User: The target is a NIPSNAP domain-containing protein from Actinomycetes.

Target sequence: MSMIKIKVSRVRPEKVDRLKAWLAEGMRRADEIRETFVNEGVTHEQGLLLSTADGPVFVYVVECADYEAAAKAFRDSPFPIDAEHKAVLAEVLDGEVEAPLLLDVRL

Starting antibody Fv: VH: QVQLVQSGAEVKKPGASVKVSCKASGYTFTDYTINWMRQAPGQGLEWMGWINPNTRVTKYADKFQGRVTFTLDTSISTAYMELSRLRSDDTAVYYCARQDSDSIDFDYWGQGTLVTVSS VL: DVVMTQSPLSLPVTLGQPASISCRSSQSPSFDNGMAYLHWYLQKPGQSPQLLIYKASNRASGVPDRFSGSGSGTDFTLKISRVEAEDVGVYYCMQSRRWPYTFGQGTKLEIK

Co-folded model of the target and the binder:
């Protein structure tokens, strides 16, 4: 039983290259990221960068059993890569964008 | 005031097991990972592993894999380390410590528990 | 395993004088932005270790400003600007970027 959670955040325009560099680093360290999935109860994550009229937007998509539990596990994580990730997000993100869920259909 | 208080000294024979407790107070126990270290007499510090009290996921250093088990009782904010098949070179002071999730350091330590293994 | 090498291993210091301890890692504990997962602990005689410096240069709460940390790459330094009697003990560096977390051998600081 899994759910999909989508988080949408504004990106500081001058930090777009920093975010891209970090995501590329994450792809290179995918084995470390997979290890954190056991702690978080995550099975899949994706990060997308959108260009919009109001500036750059980061879309984070995660498949997990319980998002609130995954978020807490990430926040309090013992993994060094998660500490690095939190530091980068604090540097580059500039607030959450409201994205209400208007359609949610499952088999 | 954050505090980690460990159980008292133990004397064990080779082949036995020991279980050390670490009681936390002054913070939300499930918010911080607990690490275990040991220090043989006159020697430096050695990391044994960690347990996350929220998720109950553990990581054991390879050297101790198969001999050490970390457990919890969250109702009394207590972590336990059990080491089995004790040998004389397991004689050490054992420490628990709280890990900060942002800097990955050990900001508060228990007072230590001396475990002596002798025939 | 990341090997942490401290020097000197024994450090006799005259009270009131500066002291400096070196820590070298076999692999860099730093992330690309210069953040180092390199920490310093003091173990006073008969006590458990206490955190002094985290992420190379940040003083832990309650640590006097005579303690400072610096370094980058694989080379890190802890400095005490004026050694006091309560500074006696064994100083350890630790890296926490990679498992297993590893400590230096320790530097025993003594007043001569």

Reply: Every structure and binding effect discussed here is a computed prediction, not a measurement.

User: Numbering each chain sequentially, with target residues unprefixed, what do H:Asn54 to Asp in the heavy chain and L:Ser96 to Arg in the light chain do?

Reply: Together they are predicted to destabilize the complex greatly, so the starting design remains the template, the best so far. H:Asn54 rests against Lys72 and L:Ser96 grazes Pro80, but the variant has no reliable pose to show what replaces these contacts.

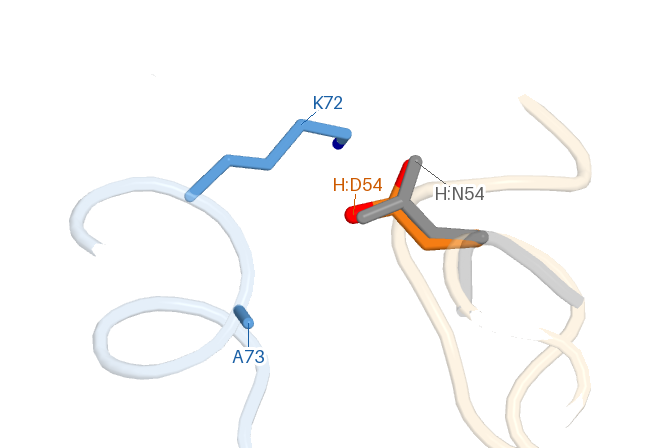
H:Asn54 to Asp is overlaid on the template's pose near Lys72 and Ala73, with the old side chain gray, the new one orange and target residues blue. Here and below, any dashes link polar atoms that lie close in one sampled model; the text follows the consensus of the predictions, so the two can differ.

User: What about H:Val57 to Ile with L:Tyr37 to Lys?

Reply: This pair is also predicted to destabilize the complex strongly. H:Val57 touches Asn39, while L:Tyr37 lies against Ala83 and Glu84 and hydrogen-bonds to the latter's backbone. Losing the ring may matter, though the variant cannot be placed confidently.

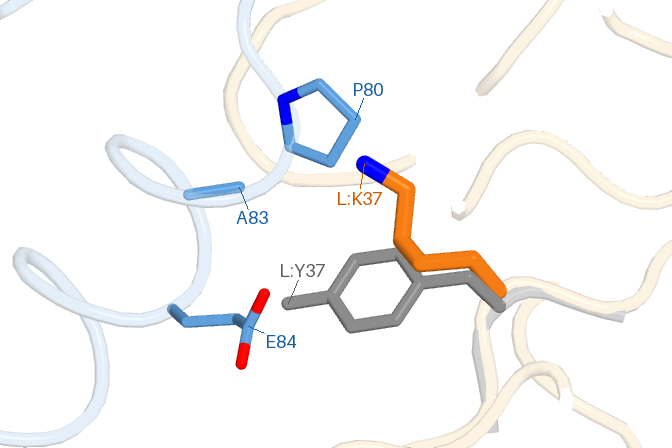
L:Tyr37 to Lys is overlaid on the template's pose beside Pro80, Ala83 and Glu84.

User: And H:Ile104 to Asp alone?

Reply: It is predicted to destabilize the complex severely. The isoleucine covers Pro80 and Ala83. No dependable pose emerges for aspartate, but burying a charge against these nonpolar side chains is probably costly.

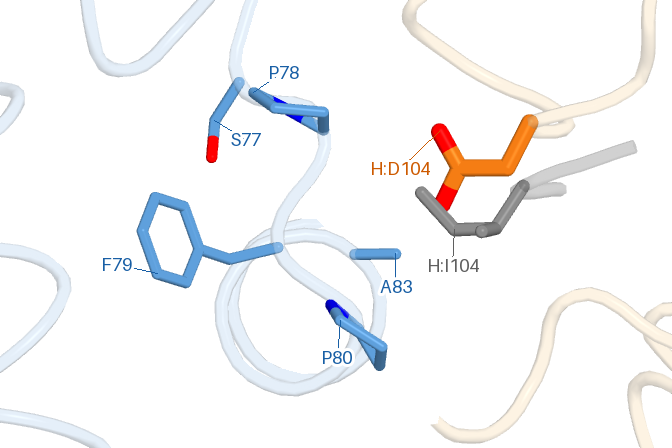
H:Ile104 to Asp is shown with Ser77 through Pro80 and Ala83.

User: How does H:Val57 to Lys fare with L:Trp99 to Gln?

Reply: Predicted stability is about unchanged, and the template stays. The lysine keeps the Asn39 contact and reaches Val38. The glutamine only brushes Glu35, Phe79 and Pro80, where tryptophan sits snugly. Either that large ring is dispensable or the changes offset each other.

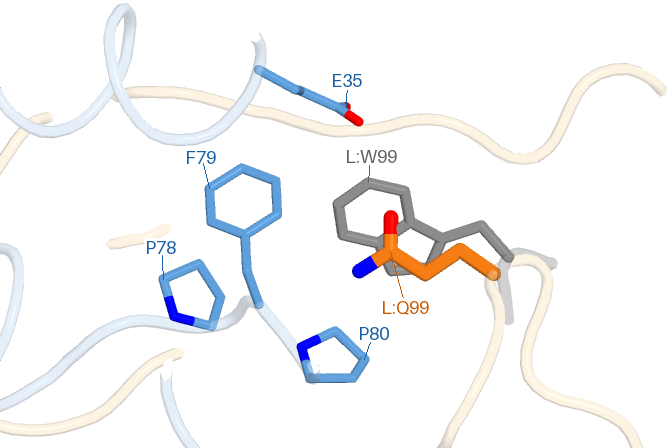
L:Trp99 to Gln appears beside Glu35, Pro78, Phe79 and Pro80.

User: What of H:Asn54 to Asp with L:Tyr37 to Arg?

Reply: A large destabilization is predicted. The original residues meet Lys72 and the Ala83–Glu84 stretch, respectively, and the new arrangement is uncertain. Both positively charged replacements for L:Tyr37 fare poorly, although neither is tested alone.

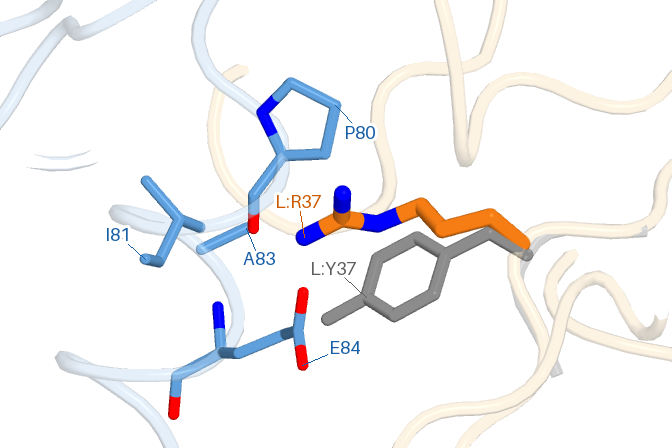
L:Tyr37 to Arg is overlaid on the template's pose near Pro80, Ala83 and Glu84.

User: Suppose we combine H:Thr30 to Trp, H:Asn52 to Arg and L:Trp99 to Tyr?

Reply: The combination is predicted to destabilize the complex sharply, leaving no trustworthy pose. In the template, H:Thr30 skims Lys72 and Asp76, H:Asn52 skims Asn39, Asp76 and Pro78, and L:Trp99 meets Glu35, Phe79 and Pro80. The bulkier heavy-chain residues might crowd the target.

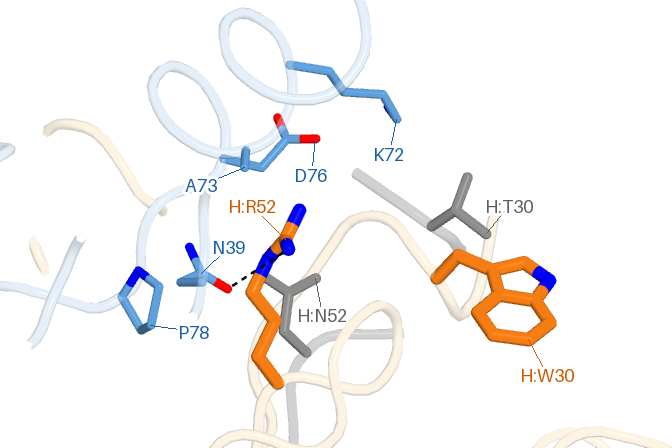
H:Asn52 to Arg and H:Thr30 to Trp are drawn with Asn39, Lys72, Asp76 and Pro78.

User: What happens with H:Asn54 to Gly, H:Ser101 to Gly and L:Phe31 to Tyr?

Reply: These are predicted to destabilize the complex greatly. H:Ser101 hydrogen-bonds to Lys86 and the Arg75 backbone, H:Asn54 touches Lys72, and L:Phe31 contacts Trp22, Glu84 and Val88. The glycines could loosen their loops, but without a reliable pose that is conjecture.

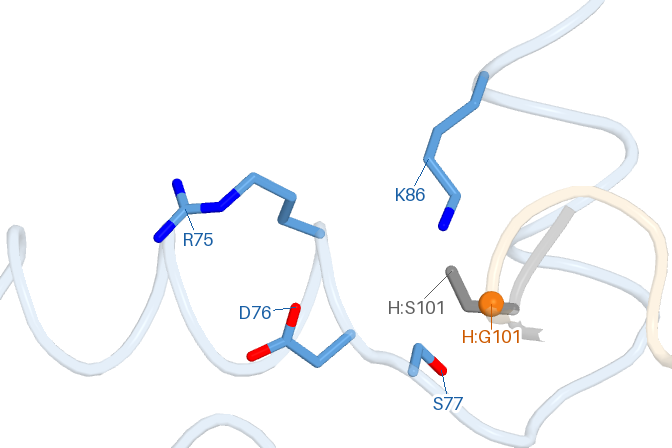
H:Ser101 to Gly is shown near Arg75, Asp76, Ser77 and Lys86.

User: And H:Asp31 to Ser with H:Ser101 to Thr?

Reply: This variant is predicted to destabilize the complex. H:Ser31 gives up the salt bridge to Lys72, and H:Thr101 still touches Asp76 but loses the hydrogen bonds to Arg75 and Lys86. H:Ile104 also slips off Pro80. A new hydrogen bond from H:Asn52 to Asn39 apparently cannot compensate.

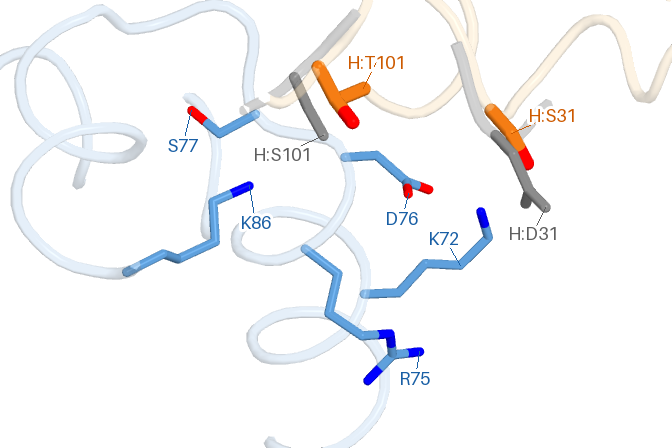
H:Ser101 to Thr and H:Asp31 to Ser appear with Lys72, Arg75, Asp76 and Lys86.

User: What does H:Thr33 to Ala do?

Reply: It is predicted to stabilize the complex, and this variant becomes the template. Alanine retains threonine's contact with Pro78. Meanwhile H:Asn52 settles against Pro78 and hydrogen-bonds to Asn39, and L:Tyr101 meets Pro80. The smaller side chain may let the target's loop seat more closely.

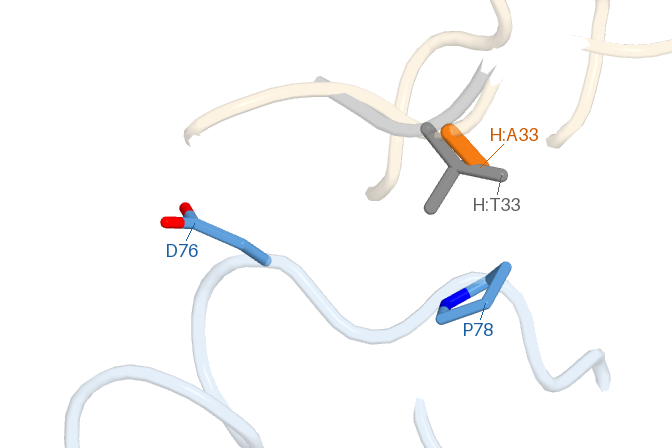
H:Thr33 to Ala is drawn beside Asp76 and Pro78.

User: How about L:Phe31 to His, L:Asn33 to Ala and L:Trp99 to Tyr?

Reply: Together they are predicted to stabilize the complex, and all three enter the template. L:His31 leans on Trp22 instead of Glu84 and Val88, L:Ala33 stays peripheral near Arg18 and Glu91, and L:Tyr99 keeps the Pro80 contact. Elsewhere, L:Arg97 gains a salt bridge to Glu25, L:Met35 meets Ala87, and L:Tyr37 bonds to the Glu84 backbone. The benefit may be indirect, and no single change can be credited.

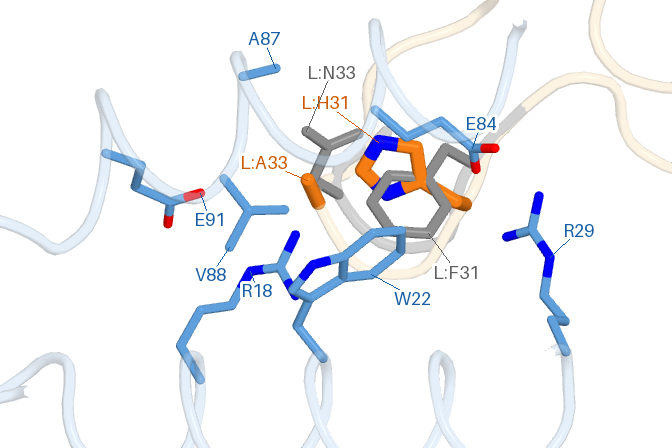
L:Phe31 to His and L:Asn33 to Ala are shown among Arg18, Trp22, Glu84, Val88 and Glu91.

User: What about L:His31 to Phe with L:Tyr101 to Phe?

Reply: The pair is predicted to stabilize the complex and is carried into the template. The restored L:Phe31 keeps Trp22 and adds Ala21 and Glu25, while L:Arg97 comes to rest on Glu84. L:Phe101 touches Pro80 as tyrosine does, suggesting the hydroxyl is unnecessary, though the two effects cannot be separated.

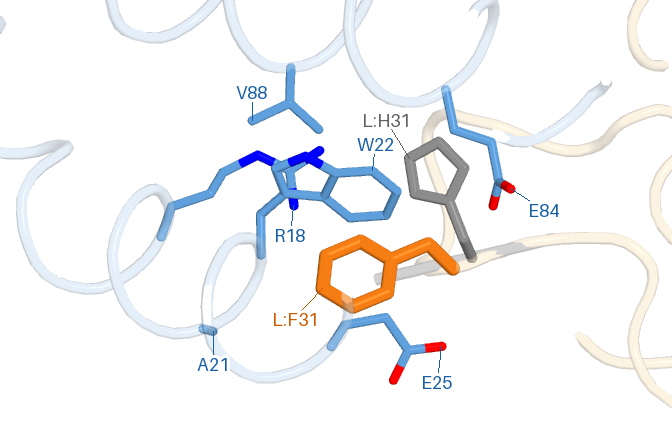
L:His31 to Phe appears with Arg18, Ala21, Trp22 and Glu25.

User: And H:Trp50 to Phe, H:Ile104 to Phe and L:Ser96 to Val?

Reply: They are predicted to destabilize the complex substantially. H:Phe50 still meets Pro78 and Phe79, L:Val96 still grazes Pro80, and H:Phe104 spreads beyond Pro80 and Ala83 onto Ser77 through Phe79. However, H:Ser101 loses its bond to Arg75, and L:Phe31 trades Ala21 and Glu25 for Glu84 and Val88. Extra bulk may disturb the fit even while adding contact.

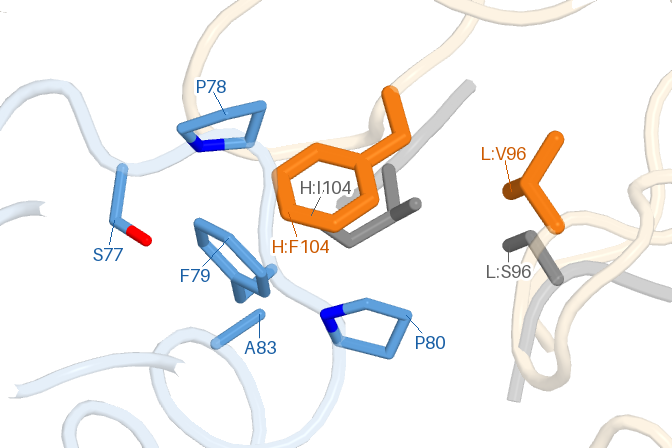
H:Ile104 to Phe and L:Ser96 to Val are drawn with Ser77 through Pro80 and Ala83.

User: What follows from H:Ile104 to Val with L:Ser96 to Gly?

Reply: The complex is predicted to be about as stable as before, so the template holds. Valine keeps Pro80 but loses Ala83, and glycine, like serine, hardly reaches Pro80. A smaller aliphatic residue seems tolerable in place of H:Ile104, at least in this pairing.

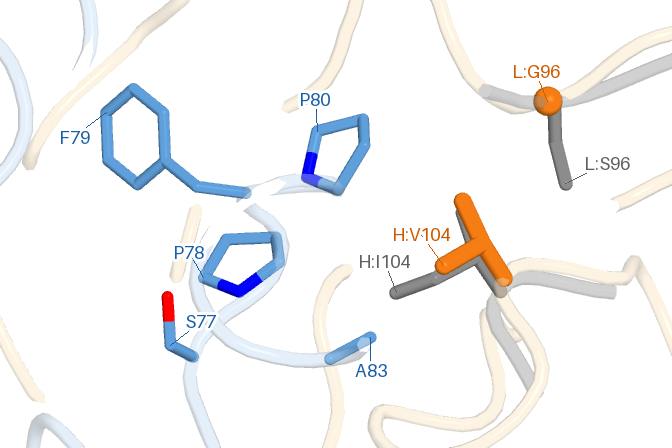
H:Ile104 to Val and L:Ser96 to Gly are shown near Pro78, Pro80 and Ala83.

User: How do H:Asn54 to Gln, H:Lys59 to Arg and H:Gln99 to Trp fare?

Reply: The prediction is a strongly destabilized complex. H:Gln54 adds hydrogen bonds to the Ala69 and Ala73 backbones, and H:Arg59 preserves the Glu35 salt bridge. H:Trp99 still touches Pro78, but its backbone partner shifts from Pro78 to Ser77. Losses nearby may outweigh the gains: H:Asn52 no longer rests on Pro78, nor H:Thr55 on Asn39, and the H:Ser101 backbone loses its bond to Lys86.

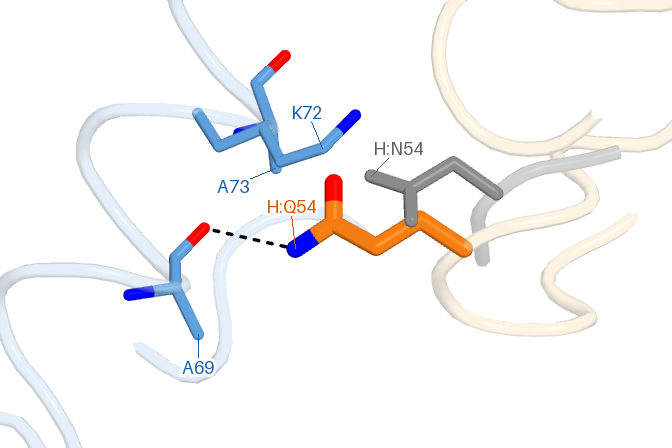
H:Asn54 to Gln appears beside Ala69, Lys72 and Ala73.

User: What about H:Gln99 to Arg by itself?

Reply: It is predicted to destabilize the complex severely. Arginine keeps glutamine's packing and backbone hydrogen bond at Pro78, while L:Phe31 gains Arg18 and L:Met35 loses Glu84. These contacts do not explain so large an effect. A longer, charged side chain may simply be hard to accommodate.

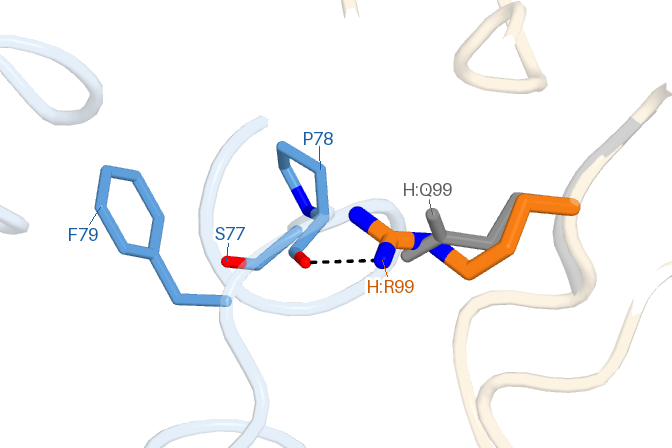
H:Gln99 to Arg is drawn with Ser77, Pro78 and Phe79.

User: And H:Asn54 to Asp with L:Lys55 to Val?

Reply: Their predicted effect is roughly neutral, and neither is kept. Aspartate turns a glancing contact with Lys72 into a salt bridge, while valine gives up lysine's faint touch on Ala87. L:Phe31 reaches Arg18, but L:Met35 loses Glu84 and Val88, so gains and losses may cancel. This hints that the earlier variants containing H:Asp54 suffer from their light-chain changes, although their template differs.

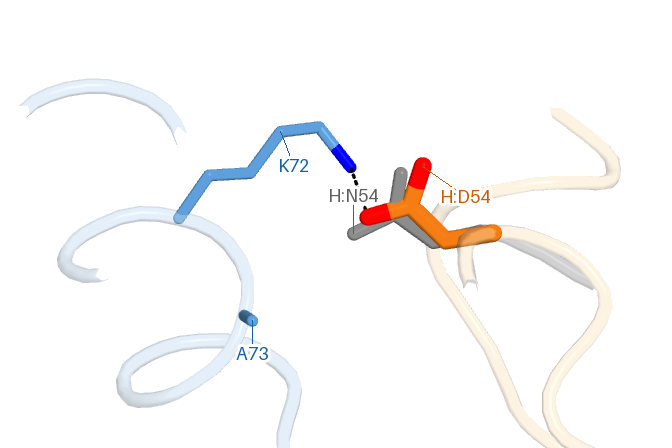
H:Asn54 to Asp is shown next to Lys72 and Ala73.

User: What do H:Ile104 to Glu, L:Met35 to Pro and L:Arg97 to His do?

Reply: They are predicted to destabilize the complex greatly. Glutamate puts a charge against Pro80 and Ala83. Proline keeps Ala87 but lacks methionine's reach to Glu84 and Val88. Histidine hydrogen-bonds to Glu84 but forfeits arginine's salt bridges to Glu25 and Glu84. Any of these could contribute.

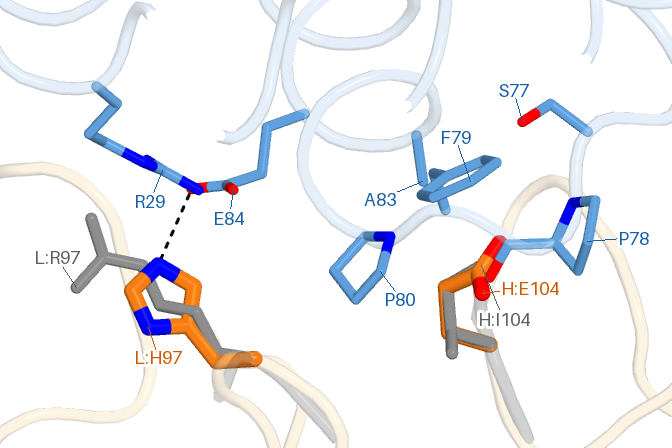
H:Ile104 to Glu and L:Arg97 to His appear with Arg29, Pro80, Ala83 and Glu84.

User: Which design ranks best overall?

Reply: It carries H:Thr33 to Ala, L:Asn33 to Ala, L:Trp99 to Tyr and L:Tyr101 to Phe, which together are predicted to stabilize the complex greatly relative to the start.

Its sequence: VH: QVQLVQSGAEVKKPGASVKVSCKASGYTFTDYAINWMRQAPGQGLEWMGWINPNTRVTKYADKFQGRVTFTLDTSISTAYMELSRLRSDDTAVYYCARQDSDSIDFDYWGQGTLVTVSS VL: DVVMTQSPLSLPVTLGQPASISCRSSQSPSFDAGMAYLHWYLQKPGQSPQLLIYKASNRASGVPDRFSGSGSGTDFTLKISRVEAEDVGVYYCMQSRRYPFTFGQGTKLEIK

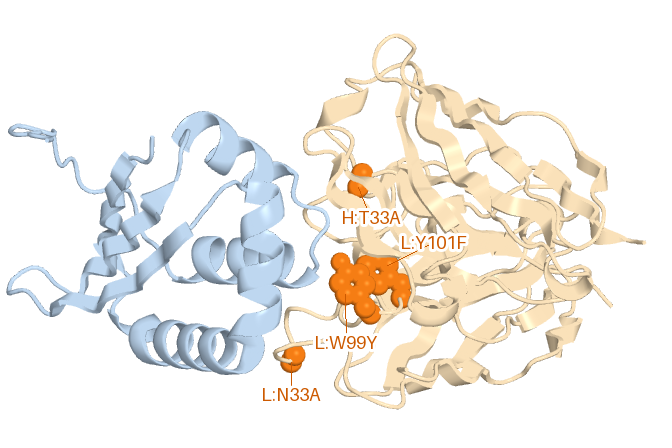
The whole final complex shows the target in pale blue and the binder in pale orange, with side chains that differ from the start as orange spheres.

User: What does this target want from a binder?

Reply: The predictions favor a close, largely nonpolar fit around the Pro78–Phe79–Pro80 loop. That comes from small H:Ala33, aliphatic H:Ile104, aromatic H:Trp50, L:Tyr99 and L:Phe101, and neutral H:Gln99 bonding to the loop's backbone.

Around it, they favor matched polar partners: H:Asp31 with Lys72, H:Asp102 with Lys86, H:Lys59 with Glu35, L:Asp32 with Arg18, and L:Arg97 with Glu25 and Glu84. H:Ser101 hydrogen-bonds to Arg75 and Lys86, as H:Asn52 and H:Thr55 do to Asn39, while L:Phe31, L:Met35 and L:Tyr37 cover the neighboring helices.

The clearest things to avoid are aspartate in place of H:Ile104 and arginine in place of H:Gln99, each tested alone. Combined changes also argue, less directly, against adding bulk around the loop, replacing H:Ser101, or exchanging L:Tyr37 for a positive charge.